# Designing a minibinder for an acyl-CoA dehydrogenase family protein from Alistipes shahii

Target sequence: MYEGTSQLQVVAAINAVTKGTFLEQIKTYEAADYAPEMCAVKSKLTDLRVRFEEMVARVETLEKERSGYKDFHARRLVETAGHIIITYLLARQAGESAEYIDSARIYCKLAESKVAEAYNYLMHSDVEDVDLFKKVGQEETIG

Starting binder: QDEREELKRFFRRLFRRIFRAFRAEVRELFRDAFKEAERLDSDDSDEAEEKLREVLEAIVAAFLFILARLAREANL

This is the structural model for those sequences.
């Protein structure tokens, strides 16, 4: 049984991940036009969207094997989507104000790093990790 | 010490730009949803408003999680 208060606070956001709400909005941003200076940023954002899709697909597959697997990764998924969205929003503003060009580039590098960390952990995790984390949290009562 | 203060100023500027970009997007989402609702009958209009709320709640949640983490890291 999954303990709760932080998981309940994340439930609405994780439902937006699995319902496709984040991905649909990200694809809307991806379809827009951006200033030429954002070409490299947009290319990287497309790569990050592919990684987000892979993370979601793995979570949805393994959730069928072990209930609670998507909740275990909920923050990683929501933050991945958020990093992509923030970068897009800065890139869009860069077309209206040149001061946003370097801010979008800097944030894009931060987003790439944070997404790589979340992606690597999630893609190497398995359903047993949910039970392992519960076991570690209960060891003080066993010993 | 001077570098620690410069780093804090850098993150404050970055956060301000992120917040302004986010506020601009919220404004656009409301405008688009209201224009679409005016074109639709009442049942389709209710669905469009529910969709807007879902998108806003999702984006706001992601924004808050990320800003809280970044603010913590910037206190280096």
């Amino acid at each position: 049984m999954y303990e709760g208060t932080s998981q309940l606070q994340v439930v609405a956001a994780i439902n937006a991940v699995t319902k496709g709400t984040f991905l649909e909005q990200i694809k809307t941003y991806e379809a827009a036009d951006y200033a030429p200076e954002m070409c490299a940023v947009k290319s990287k954002l497309t790569d990050l969207r592919v990684r987000f899709e892979e993370m979601v697909a793995r979570v949805e597959t393994l959730e069928k094997e072990r209930s609670g697997y998507k909740d275990f990764h909920a923050r990683r998924l929501v933050e991945t989507a958020g990093h992509i969205i923030i970068t897009y929003l800065l890139a869009r503003q860069a077309g209206e104000s040149a001061e946003y060009i370097d801010s979008a580039r800097i944030y894009c590098k931060l987003a790439e790093s944070k997404v790589a960390e979340a992606y690597n952990y999630l893609m190497h995790s398995d359903v047993e990790d949910v039970d392992l984390f519960k076991k570690v949290g209960q060891e003080e009562t066993i010993g | 010490q001077d570098e620690r203060e410069e780093l804090k100023r850098f993150f404050r500027r970055l956060f301000r730009r992120i917040f302004r970009a986010f506020r601009a997007e919220v404004r656009e989402l409301f405008r688009d949803a209201f224009k679409e609702a005016e074109r639709l009958d009442s049942d389709d209009s209710d669905e469009a408003e529910e969709k807007l709320r879902e998108v806003l709640e999702a984006i706001v949640a992601a924004f808050l999680f990320i800003l809280a983490r970044l603010a913590r890291e910037a206190n280096l």

All structures and binding changes here come from a computer model that evaluates predicted interfaces, and none is measured.

## D2S/L40G

What does D2S/L40G do to the starting binder? The mutant is predicted to bind more weakly, so the starting sequence stays. Neither position 2, in the binder's first helix, nor position 40, in its loop, keeps hold of the target before or after. Contacts leave the result unexplained, though glycine may make the loop floppier.

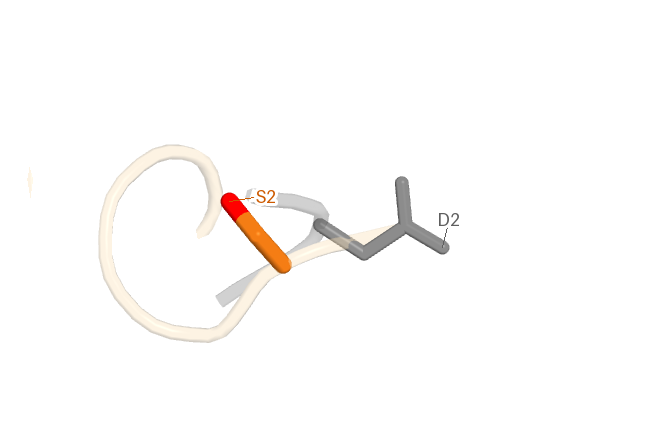
D2S, with the old side chain gray and the new one orange; target residues, blue in the close-ups, are too distant to appear here. These views use one predicted model apiece and draw its polar contacts as dashes; the text follows the consensus of the predictions, so the two can differ.

## A21N/F65Y/R69K

How does A21N/F65Y/R69K fare? It is predicted to bind much more weakly and is dropped. In the starting binder, A21 rests against target L89, F65 lies on target V10 and V78, and R69, in the second helix, forms a salt bridge with target E79. The model cannot place the mutant reliably, so its contacts are unknown. Polar asparagine may suit the leucine surface poorly, and lysine may not reproduce arginine's reach.

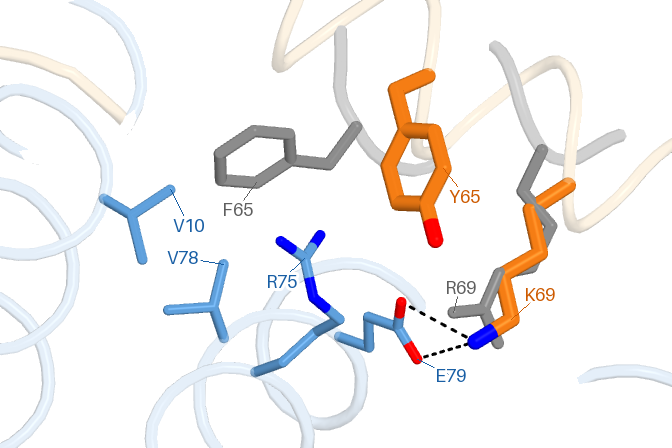
F65Y and R69K with target V10, R75, V78 and E79.

## A21V/A24K/L64N

What comes of A21V/A24K/L64N? Weaker binding is predicted, and the starting sequence remains the best design so far. Valine extends position 21 from target L89 to L90, Q93 and Y100. Where A24 only brushed target Q93, lysine hydrogen-bonds to it and pairs with target E96. N64 grazes target Q9, while L64 had no lasting contact. These gains do not explain the decline; one possibility is that asparagine, a poor helix former, unsettles the second helix in this setting.

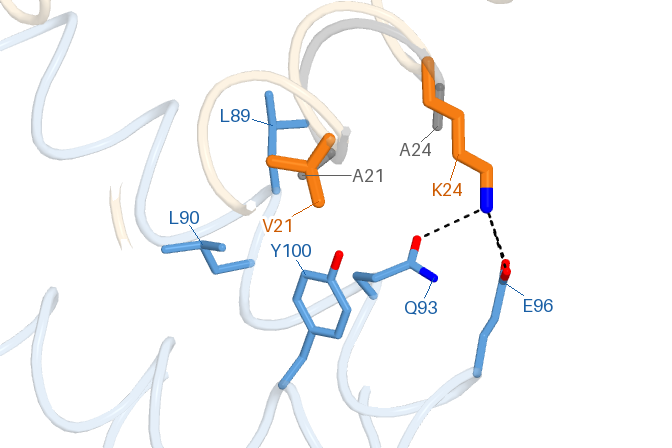
A21V and A24K with target L89, L90, Q93, E96 and Y100.

## R17M/E73T

What happens when R17M/E73T removes two charges? The binder is predicted to bind more weakly, and neither substitution is kept. R17 lies along target E99 and Y100, with a salt bridge to E99 and a hydrogen bond to S103. Methionine touches the same residues but makes neither bond. T73 gives up the salt bridge between E73 and target K114, and binder L70 leaves target L110. The lost charge pairs are a likely cause, though their shares cannot be separated.

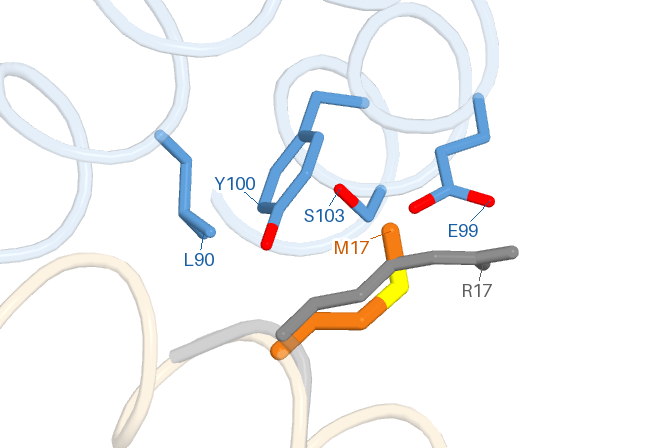
R17M with target L90, E99, Y100 and S103.

## V55N/R69Q/L70M

Where does V55N/R69Q/L70M leave the second helix? This mutant is predicted to bind far more weakly and is set aside. N55 keeps valine's contact with target Q25 and adds a backbone hydrogen bond. Q69 trades the salt bridge with target E79 for hydrogen bonds to E79 and H83, and touches K114. M70 holds target Y107 but loses leucine's contact with L110. The new hydrogen bonds apparently do not repay the lost charge pair and nonpolar contact.

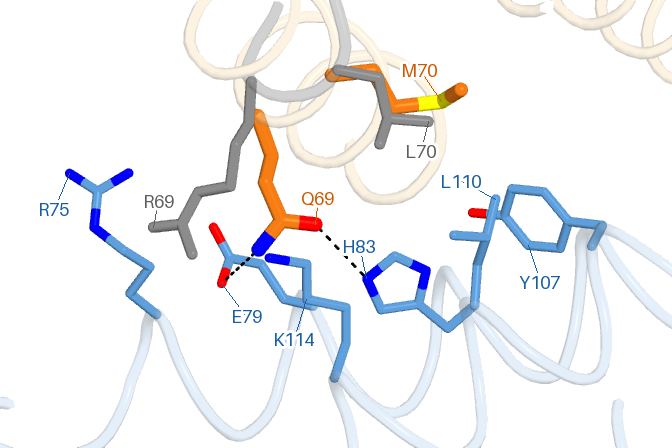
R69Q and L70M with target E79, H83, Y107, L110 and K114.

## F22L/E28R

What is the effect of F22L/E28R in the first helix? The mutant is predicted to bind more tightly and becomes the best design so far. Binder position 22 only skims target L89, whether as phenylalanine or leucine. E28 had no stable partner, and R28 sits near target R92, a like charge that should not help. The gain may be indirect: binder F63 now settles against target I85 and L89, perhaps because the smaller leucine lets the helices adjust.

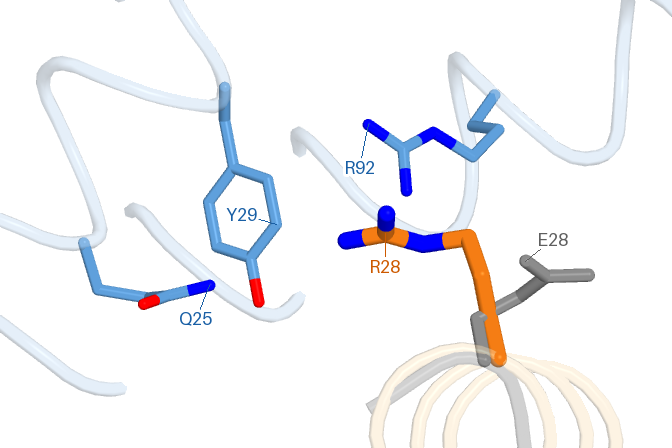
E28R with target Q25, Y29 and R92.

## L64N/F65Y

Does L64N/F65Y alter binding of the F22L/E28R design? The prediction is essentially unchanged, so the pair is not adopted. Position 64 grazes target Q9 either way. Tyrosine at 65 stays on target V10 but exchanges Q9 and V78 for R75 and E79, while binder A61 picks up Q9. The ring appears to swap one set of neighbours for a comparable one.

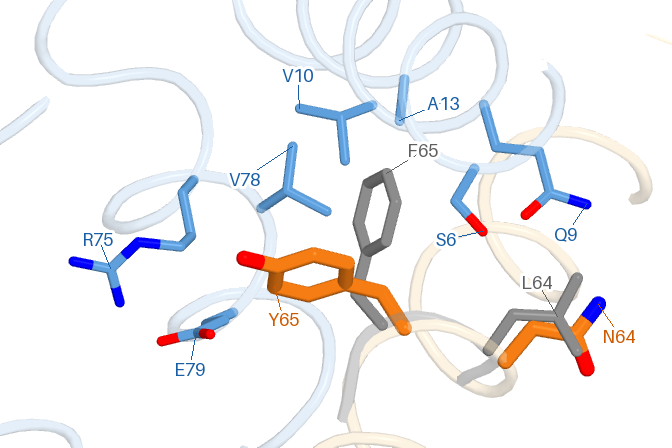
L64N and F65Y with target Q9, V10, R75, V78 and E79.

## L14R/L22P/R28Q

How does the binder respond to L14R/L22P/R28Q? Predicted binding is much weaker, and the F22L/E28R design stands. No trustworthy bound structure emerges. Binder L14 had rested on target Y107, so arginine brings charge to a nonpolar contact. L22 had hardly met the target, but proline there could kink the first helix. Either seems a likelier cause than removing R28 from beside target R92.

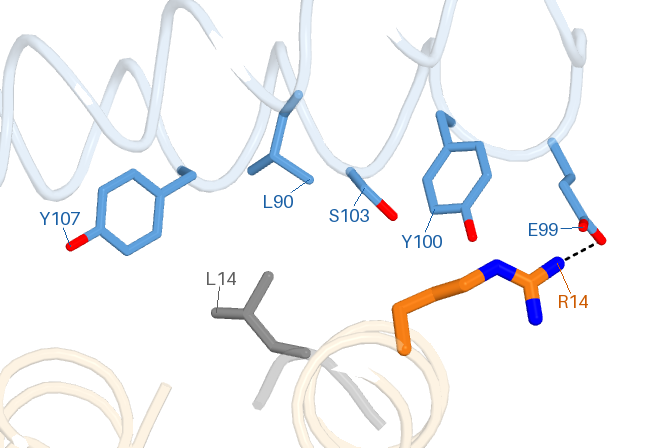
L14R with target L90, E99, Y100, S103 and Y107.

## E54D/I59K/F63Q

What follows from E54D/I59K/F63Q? The mutant is predicted to bind far more weakly and is discarded. The shorter D54 loses the salt bridge to target K19. K59 touches target T21 and hydrogen-bonds to Q25, where isoleucine made only glancing contacts. F63 had covered target I85, I86 and L89, whereas glutamine just grazes Y29 and I85. Binder L14, K51 and V55 also lose their partners, suggesting that polar residues over this hydrophobic patch unseat the wider interface.

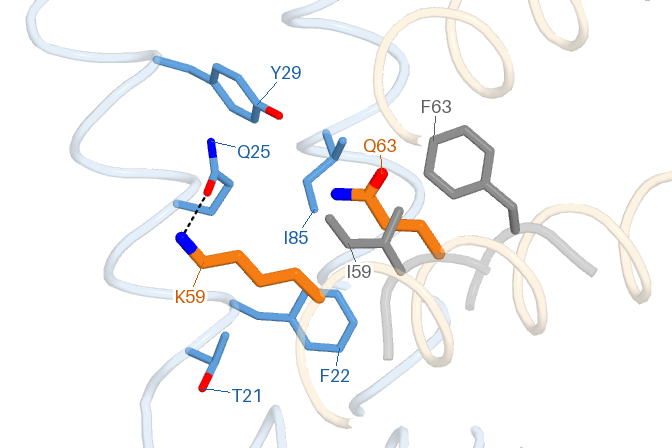
I59K and F63Q with target T21, F22, Q25, Y29 and I85, with the old binder laid onto the new pose.

## E25P/A58L

What does the model make of E25P/A58L? It predicts much weaker binding and finds no dependable placement, so both are left behind. Binder E25 had hydrogen-bonded to target Y29, leaned on L89 and formed a salt bridge with R92. Proline can make neither bond and tends to disrupt a helix. A58 had sat against target F22, where leucine may be too bulky.

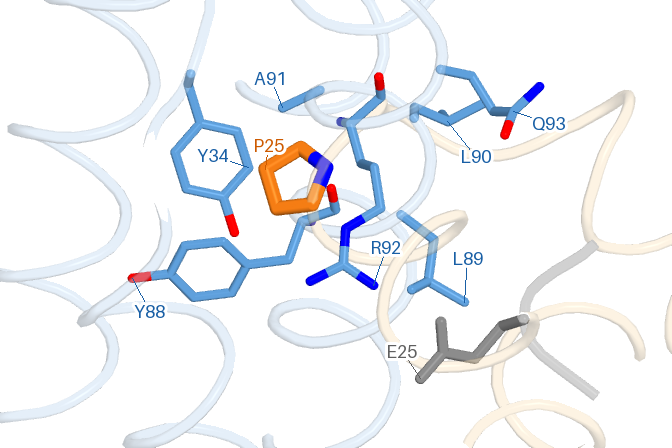
E25P, laid onto the earlier design's pose, with target Y88, L89, R92 and Q93.

## A21V/F63V/L67I

How does A21V/F63V/L67I compare with the F22L/E28R design? Tighter binding is predicted, making this the best design so far. V21 again reaches beyond target L89 to L90, Q93 and Y100, and binder R17 adds a hydrogen bond to the backbone of target E99, although binder I18 loses L90. V63 retains only I86 from phenylalanine's patch, and position 67 has no lasting contact either way. Valine filling space at 21 is a plausible contributor, but it also appeared in a mutant predicted to be weaker, so the credit belongs to the combination.

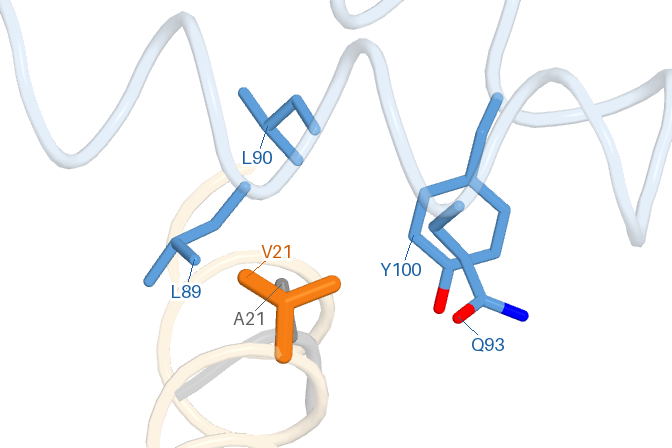
A21V with target L89, L90, Q93 and Y100.

## E6R/E54D/R69L

What happens on adding E6R/E54D/R69L to that design? The mutant is predicted to bind much more weakly, and the additions are dropped. Binder position 6 stays without a partner, and this time D54 preserves the salt bridge to target K19. L69, however, loses arginine's hold on target E79. Nearby, binder I66 leaves target G82 and L70 leaves L110. Position 69 is the leading suspect, since leucine offers nothing to a carboxylate.

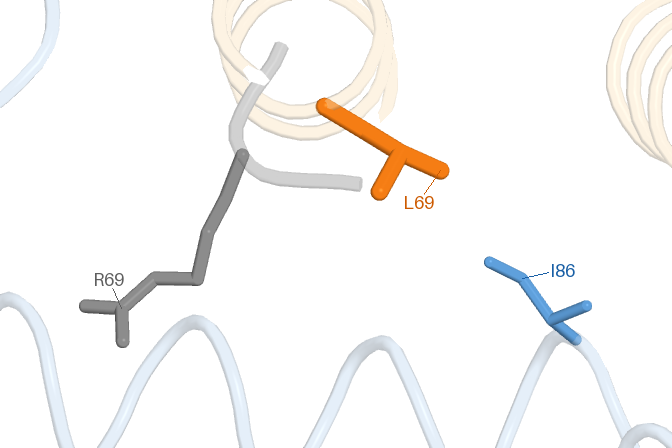
R69L with target I86, with the old binder laid onto the new pose.

## R17E/V63W/R69N

What does R17E/V63W/R69N bring? Far weaker binding is predicted, so the best design so far is unchanged. E17 keeps its contacts with target Y100 and S103, but faces E99 with a like charge in place of a salt bridge. Tryptophan, despite its size, loses V63's contact with target I86. N69 hardly reaches target E79. Losing both arginine pairings probably outweighs new contacts elsewhere, such as binder R13 bonding to the backbone of target E99.

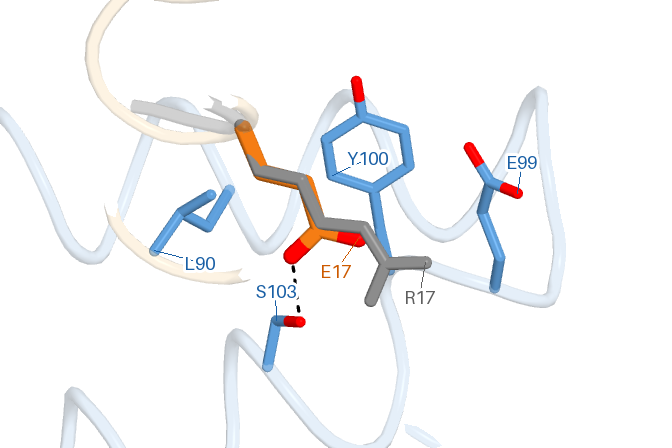
R17E with target L90, E99, Y100 and S103.

## L64N/F65Y alongside A21V/F63V/L67I

How does L64N/F65Y behave in this newer background? It is predicted to bind about as well as the best design so far and is not carried forward. Neither residue at 64 engages the target consistently. Y65 keeps target V10 and trades V78 for S6, R75 and E79. These polar neighbours may accommodate the hydroxyl without rewarding it.

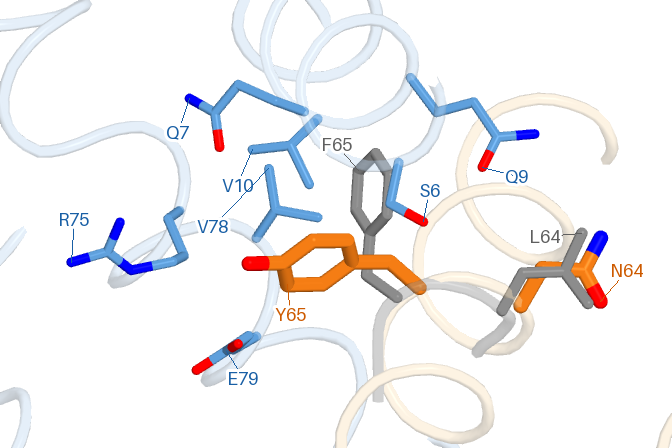
L64N and F65Y with target S6, V10, R75, V78 and E79.

## R39K/D44E/I66P

What is the result of R39K/D44E/I66P? Predicted binding holds roughly level, and the substitutions are not kept. Binder positions 39 and 44 retain their charges and remain unpartnered. P66 meets the same target residues as isoleucine: E79, G82, H83 and I86. Elsewhere, gains such as binder A58 meeting target A16 accompany losses such as A62 leaving target F22. The compact ring seems to fit, though proline within a helix remains a folding risk.

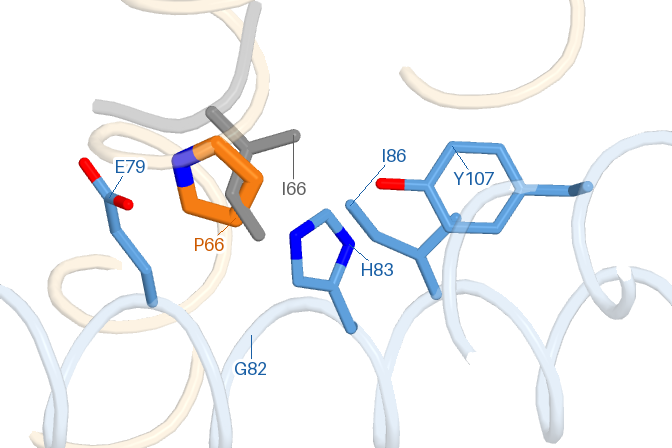
I66P with target E79, G82, H83, I86 and Y107.

## F19K/F65Y

What changes with F19K/F65Y? The model predicts little difference in binding, and the best design so far stays. Binder position 19 has no regular target contact with either side chain. Y65 again moves from target V78 toward S6, R75 and E79, now hydrogen-bonding to R75. That bond brings no evident net benefit, perhaps because an exposed hydroxyl is already well satisfied by water.

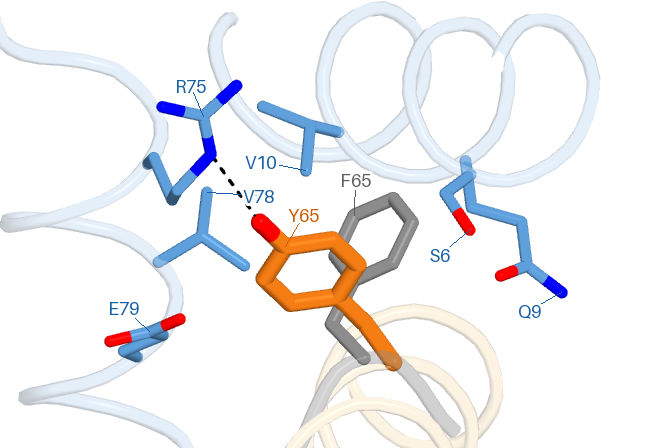
F65Y with target S6, V10, R75, V78 and E79.

## K51F/A61L

How do the larger nonpolar side chains of K51F/A61L perform? The mutant is predicted to bind more weakly and is passed over. K51 formed a salt bridge with target E24, which phenylalanine merely brushes. A61 grazed target A13, and leucine adds only a light touch on Q9. The extra bulk seems to bury too little to replace the charge pair.

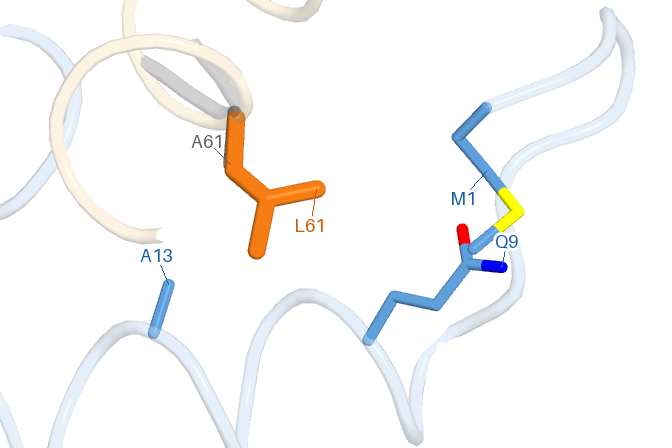
A61L with target M1, Q9 and A13.

## F34Q/F65Y

Where does F34Q/F65Y land? Its predicted binding is about the same, so it is not adopted. Binder position 34 has no persistent target contact before or after. Y65 once more keeps target V10 and swaps V78 for S6, R75 and E79, while binder A61 gains target Q9. This site appears to accept either aromatic ring.

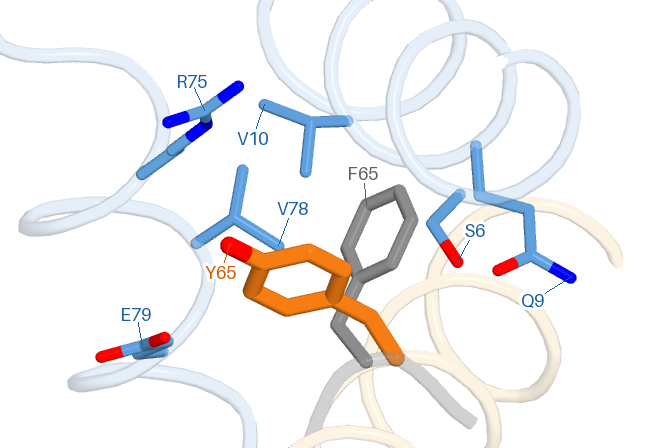
F65Y beside target S6, Q9, V10, R75, V78 and E79.

## A21V/F22L/E28R/F63V/L67I

Which design comes out best overall? It carries A21V/F22L/E28R/F63V/L67I and is predicted to bind far more tightly than the starting binder, with a confidently modelled interface.

Final binder: QDEREELKRFFRRLFRRIFRVLRAEVRRLFRDAFKEAERLDSDDSDEAEEKLREVLEAIVAAVLFIIARLAREANL

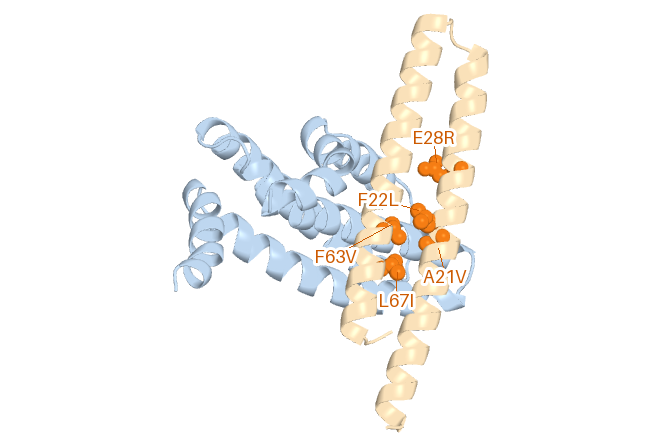
The whole final complex, with the target pale blue, the binder pale orange and the side chains that differ from the start as orange spheres.

What does this target want from a binder? The predictions favor a nonpolar centre supplied by both helices. On the first, binder F10 meets target I106, L14 and I18 lie on Y107, and V21 fits among L89, L90, Q93 and Y100. On the second, small A58 and A62 face target F22, while I59, V63 and I66 cover the area around I85 and I86, and L70 meets L110. Position 65, beside target V10, takes phenylalanine or tyrosine about equally.

Around that centre, the predictions favor complementary charges: binder R17 with target E99, E25 with R92, K51 with E24, E54 with K19, R69 with E79 and E73 with K114. Every mutant that replaces R69 is predicted to bind much more weakly, although each carries other substitutions too.

With the same caveat, the predictions argue against breaking those pairs, placing polar side chains at 14, 21, 59 or 63, adding bulk at 58, or putting proline at 22 or 25. They also give little reason to chase extra hydrogen bonds, since several mutants gain them with no improvement in predicted binding.